# A nanobody against a polyhydroxyalkanoic acid system protein

The starting design was a nanobody (VHH) that sat with all three CDRs against a polyhydroxyalkanoic acid system protein from Gammaproteobacteria. All structures and binding effects here were computed and are not experimental results.

Target sequence: MSNIHVKRELDLNAEQCSALAEKLLDKLTAKFGGSYKPDGENYRYRHTAGVDATVEPRAGELTVNVKLGFMTRALAPQLEREMNKVLDEHLPA

Starting nanobody: QVQLVESGGGLVQAGGSLRLSCAASGRTDSIIVMGWFRQAPGKEREFVAAIVLAFGLTYYADSVKGRFTISRDNAKNTVYLQMNSLKPEDTAVYYCAASLRDPEGVEERYFDYWGQGTQVTVSS

Numbering is sequential along each chain, with no antibody scheme applied.

In CDR1, Ile32 rested on the target's Thr48 and Ala49, in a loop. In CDR2, Phe55 lay against the target's helical Phe32 and Leu75, strand residues His47 and Val51, and loop residues Ala49 and Thr72, while neighbouring Leu57 covered target Thr72 and Leu75. The binder's Val33, Val52, Tyr59 and Pro103 surrounded target Met71, with Tyr59 hydrogen-bonding to its backbone. Asp102 in CDR3 touched target Gly69 and hydrogen-bonded to the backbone of Phe70 and Met71.

Each variant was compared with the parent sequence, the best design up to that point. All edits were in the binder.

## CDR3 and the target's loops

With Asp102→Ser + Gly105→Gln, predicted affinity was higher. Ser102 gave up the aspartate's contacts, instead touching target Ala49 and hydrogen-bonding to its backbone. Position 105 stayed peripheral: glycine had grazed target Phe70 and Met71, and glutamine grazed only Phe70. A small hydroxyl may suit this spot because it can bond to backbone without burying a charge, though the edits were not tested separately. Both entered the parent sequence.

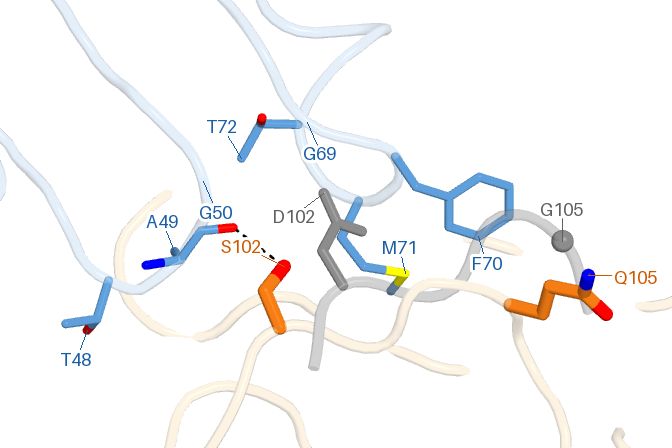
Asp102→Ser + Gly105→Gln near target Ala49, Phe70 and Met71, with old side chains gray, new ones orange and target residues blue. The close-ups each come from a single predicted structure, whose polar contacts are dashed; only those that persist from model to model count as bonds in the text.

## Around target Met71 and Leu75

Val52→Thr + Leu57→Ile was predicted to bind more weakly. Thr52 still met target Met71, but brought a hydroxyl to a greasy side chain. Leu57, which in this parent reached target Thr72, Ala74 and Leu75, lost Thr72 on becoming isoleucine. Either change may have outweighed a new hydrogen bond from binder Tyr59 to the backbone of target Phe70.

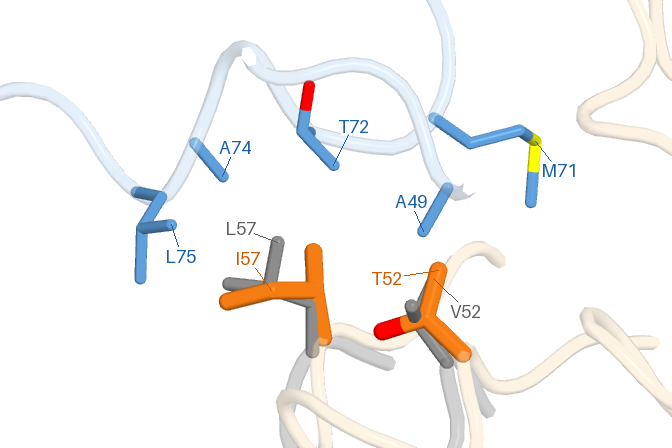
Val52→Thr + Leu57→Ile beside target Met71, Thr72, Ala74 and Leu75.

Leu57→Phe came out far behind in the prediction. The model could not place this variant reliably, so there were no new contacts to read. A rigid ring may fit poorly where leucine had lain against target Thr72, Ala74 and Leu75.

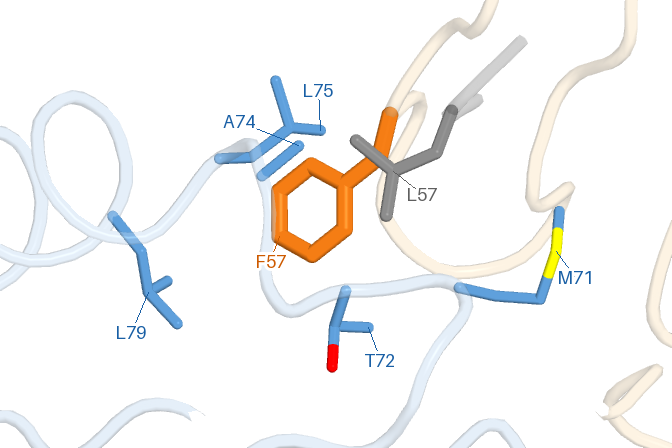
Leu57→Phe near target Thr72, Ala74 and Leu75.

Tyr59→Val lowered predicted affinity. Valine still touched target Met71 but had no hydroxyl for the backbone hydrogen bond, and Val106 in CDR3 also lost contact with that methionine. Tyrosine apparently supplied both reach and a polar anchor.

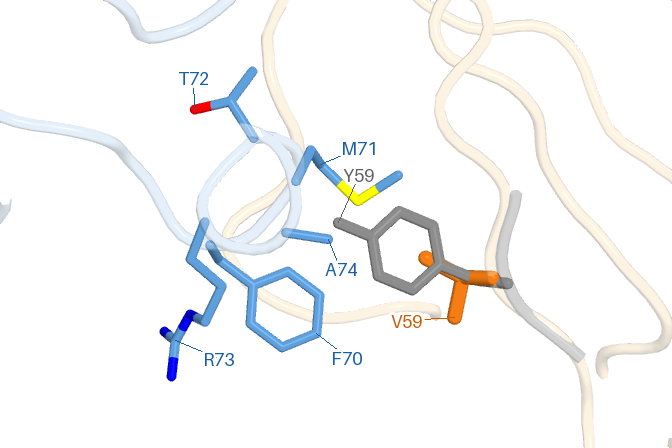
Tyr59→Val beside target Phe70, Met71 and Thr72.

For Tyr59→Trp + Val106→Ala, predicted affinity was much lower, and no dependable binding arrangement emerged. Both original residues had contacted target Met71. Replacing tyrosine's hydroxyl-bearing ring with a larger indole while trimming valine could have disturbed that enclosure from either side.

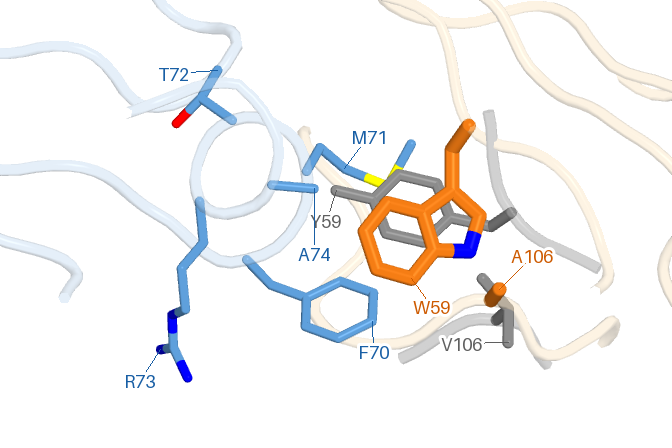
Tyr59→Trp + Val106→Ala near target Phe70 and Met71.

## CDR3, CDR1 and target Ala49

Ser102→Asp + Glu104→Gly was predicted to bind far more weakly, leaving the binder's position uncertain. Ser102 had bonded to the backbone of target Ala49, whereas Glu104 had only brushed target Phe70. Aspartate had been accommodated in the starting design, so its return may not explain everything; glycine could also have loosened CDR3.

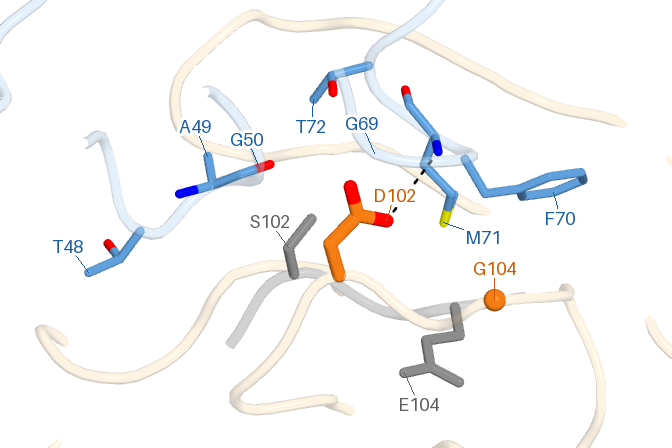
Ser102→Asp + Glu104→Gly near target Ala49, Phe70 and Met71.

Ile32→Pro came out ahead in the prediction. In this parent, isoleucine touched only target Ala49, while proline met both Thr48 and Ala49. Elsewhere, binder Leu57 lost contact with target Ala74. Proline's compact ring may have fitted the target loop more closely while stiffening CDR1, and it joined the parent sequence.

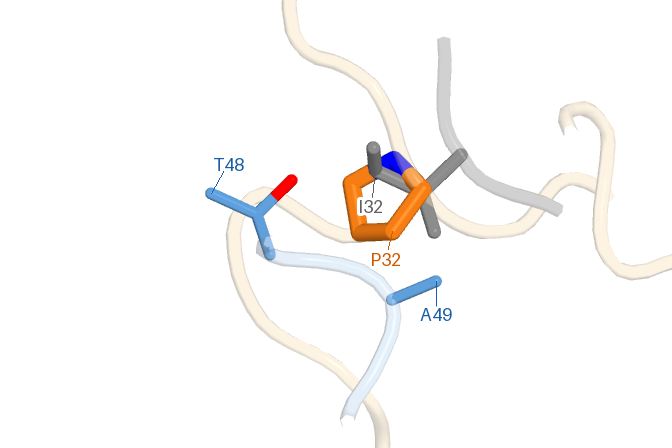
Ile32→Pro beside target Thr48 and Ala49.

## The residues enclosing target Met71

Val52→His + Pro103→Leu fell far behind in the prediction and gave no trustworthy complex. Valine and proline had both offered compact nonpolar surfaces to target Met71. Larger replacements may have crowded it, with histidine also adding polarity and leucine removing a backbone restraint from CDR3.

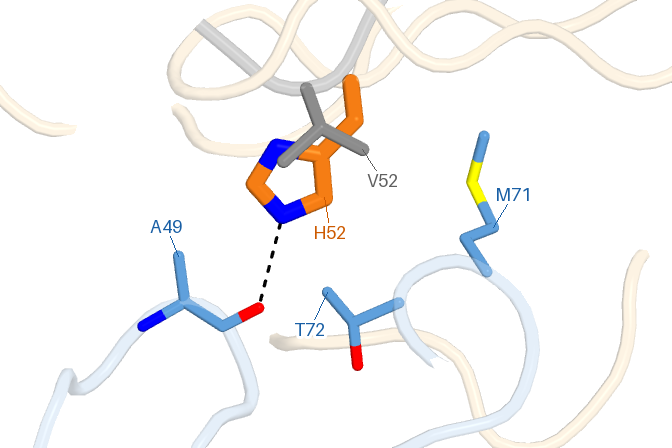
Val52→His near target Ala49, Met71 and Thr72.

Tyr59→Thr was predicted to bind more weakly. Threonine scarcely reached target Met71 and made no hydrogen bond to its backbone, while binder Val106 shifted from Met71 to target Phe70. A hydroxyl on so short a side chain apparently could not replace tyrosine's.

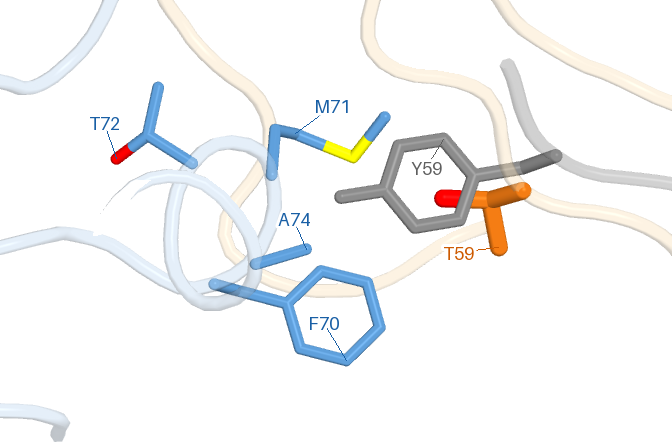
Tyr59→Thr near target Phe70, Met71 and Thr72.

## The patch at target Phe32 and His47

Phe55→Met + Val106→Leu raised predicted affinity. Met55 kept the contacts with target Phe32, His47, Ala49 and Leu75 but gave up Val51 and Thr72. Leu106 reached target Phe70 as well as Met71, which valine had already touched. Flexible methionine may have settled more easily into the patch, or the longer leucine may have supplied the gain. Both were carried into the parent sequence.

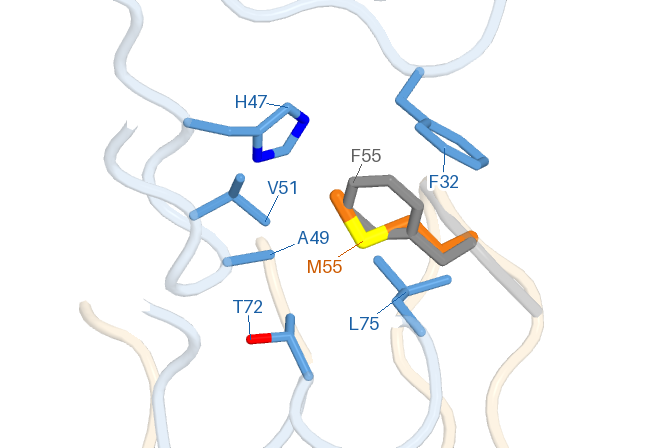
Phe55→Met among target Phe32, His47, Ala49, Val51, Thr72 and Leu75.

With Met55→Phe + Gln105→Val, predicted affinity was lower. Phenylalanine regained target Val51 and kept methionine's partners, while valine, like glutamine, merely skimmed target Phe70. The contacts did not explain the loss. It was consistent with a preference for Met55, but the edit at 105 could also have been responsible.

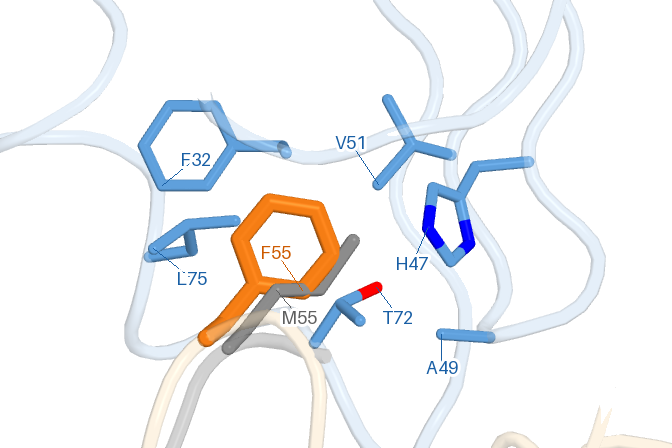
Met55→Phe among target Phe32, His47, Ala49, Val51 and Leu75.

Val52→Leu + Met55→Phe was predicted to bind much more weakly. Leu52 extended beyond target Met71 to Thr72, which binder Leu57 no longer touched. Phe55 again added target Val51, and binder Ser102 gained a backbone-to-backbone hydrogen bond with target Thr48. The larger side chains may have crowded CDR2, so added contacts need not mean a better fit.

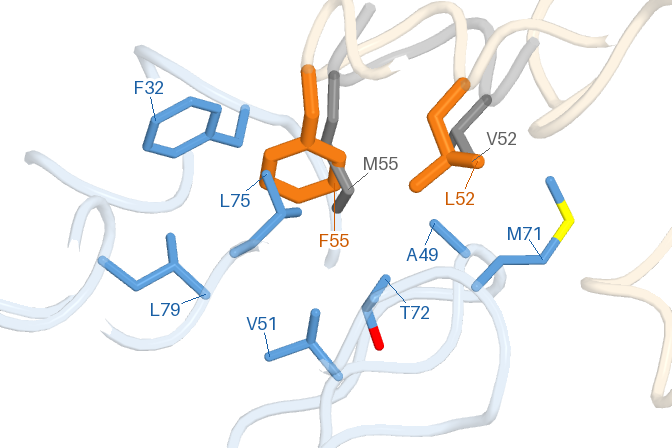
Val52→Leu + Met55→Phe near target Phe32, Val51, Met71 and Thr72.

Met55→Asn sharply lowered predicted affinity, and the binder's placement became unreliable. Methionine had spanned target Phe32, His47, Ala49 and Leu75. A short polar amide was probably a poor match for this largely hydrophobic surface.

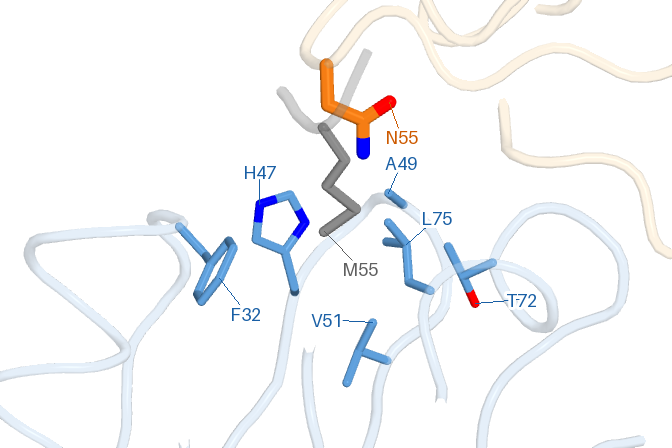
Met55→Asn near target Phe32, His47, Ala49 and Leu75.

## The backbone of target Ala49

Ser102→Leu came out far behind in the prediction, with no well-defined complex. Leucine's side chain could not hydrogen-bond to the backbone of target Ala49, where serine had been anchored, and it needed more room. The position seemed to call for something small and polar.

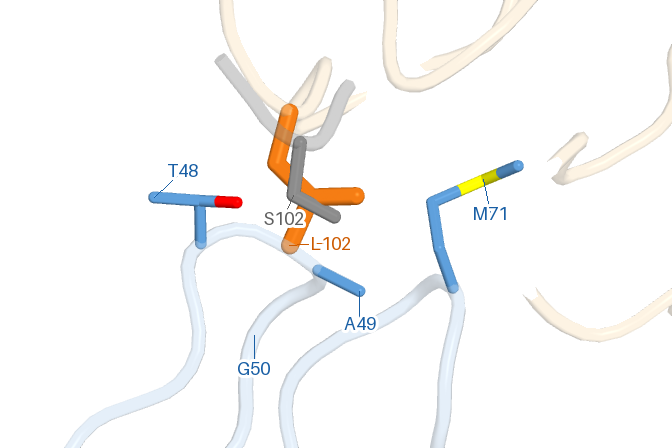
Ser102→Leu near target Thr48, Ala49 and Gly50.

## CDR2 along target Thr72 and Leu75

Predicted affinity was far lower for Leu57→Phe + Tyr59→His. Histidine preserved both the contact with target Met71 and the hydrogen bond to its backbone. Phe57 kept target Leu75 but exchanged Thr72 for Ala74. Since Leu57→Phe alone had fared very badly in an earlier parent, it was the likelier cause, leaving histidine's effect unresolved.

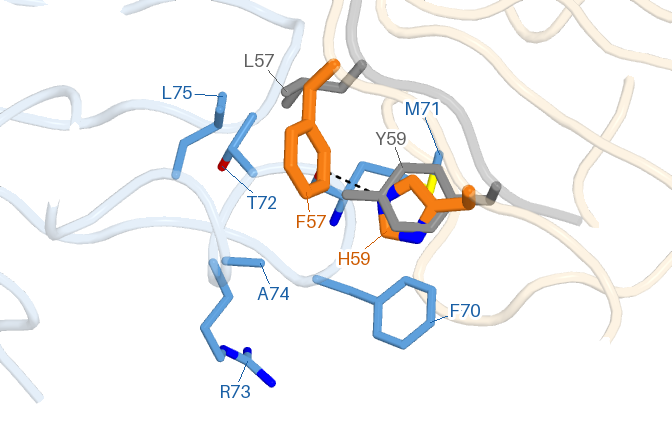
Leu57→Phe + Tyr59→His beside target Met71, Thr72, Ala74 and Leu75.

Leu57→Asp was predicted to bind far more weakly. Where leucine had rested on target Thr72 and Leu75, aspartate made only glancing contact with Met71, Thr72, Ala74 and Leu75. It probably sacrificed hydrophobic packing while placing a charge beside a nonpolar surface.

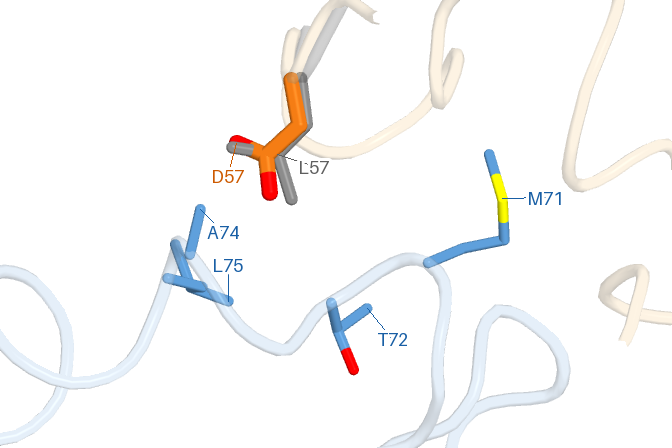
Leu57→Asp near target Met71, Thr72, Ala74 and Leu75.

Met55→Phe + Leu57→Trp ended up well behind in the prediction, by a large margin. Trp57 retained leucine's partners, target Thr72 and Leu75, while Phe55 gained target Val51 but lost Leu75. The neighbouring rings may have competed for room around that target leucine.

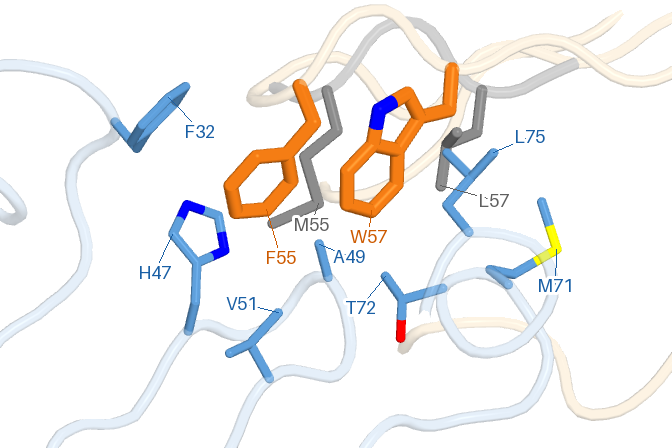
Met55→Phe + Leu57→Trp near target Phe32, Val51, Thr72 and Leu75.

## CDR1 near target Thr48

Ser30→Arg left predicted affinity essentially unchanged. Both side chains only brushed target Thr48, so the added length and charge apparently found no partner. The parent sequence kept serine.

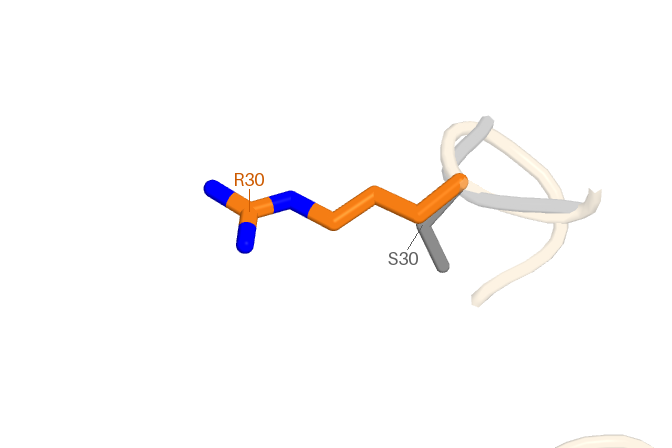
Ser30→Arg, with no target residue close enough to be drawn.

## What the target favored

The best design carried Ile32→Pro + Phe55→Met + Asp102→Ser + Gly105→Gln + Val106→Leu. It was predicted to bind far more tightly than the start, with a confidently modelled interface.

Final nanobody: QVQLVESGGGLVQAGGSLRLSCAASGRTDSIPVMGWFRQAPGKEREFVAAIVLAMGLTYYADSVKGRFTISRDNAKNTVYLQMNSLKPEDTAVYYCAASLRSPEQLEERYFDYWGQGTQVTVSS

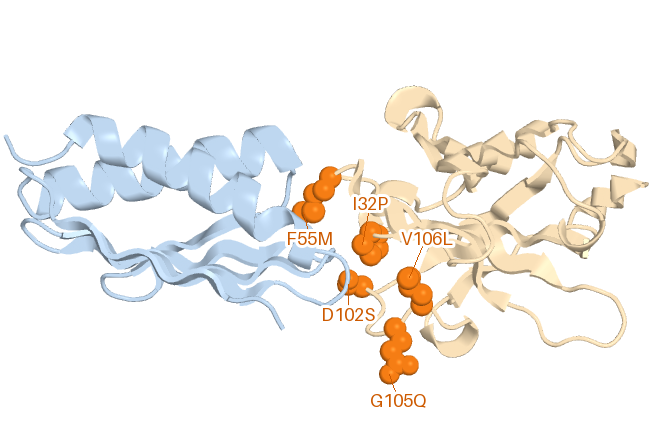
The whole final complex, with the target pale blue, the binder pale orange and side chains that differ from the start as orange spheres.

The predictions favored a close hydrophobic enclosure of target Met71 by the binder's Val33, Val52, Pro103 and Leu106, the last also reaching target Phe70. Tyr59 completed it with a side chain long enough to hydrogen-bond to the Met71 backbone. At the target's Thr48–Ala49 loop, they favored compact residues: proline at binder position 32 and serine, with its hydrogen bond, at 102. The patch around target Phe32, His47 and Leu75 suited a sizeable nonpolar side chain at binder position 55, with leucine at 57 covering target Thr72 and Leu75. Met55, Gln105 and Leu106 each arrived with another edit, so their individual value remained uncertain.

The predictions disfavored a short polar residue at 55, rings or a negative charge at 57, short side chains at 59 and hydrophobic bulk at 102. Larger or more polar residues at 52 also fared badly, though only in combination with other edits. Overall, the models favored nonpolar side chains sized to fit, with polar groups placed where they could reach the backbone of the target's loops.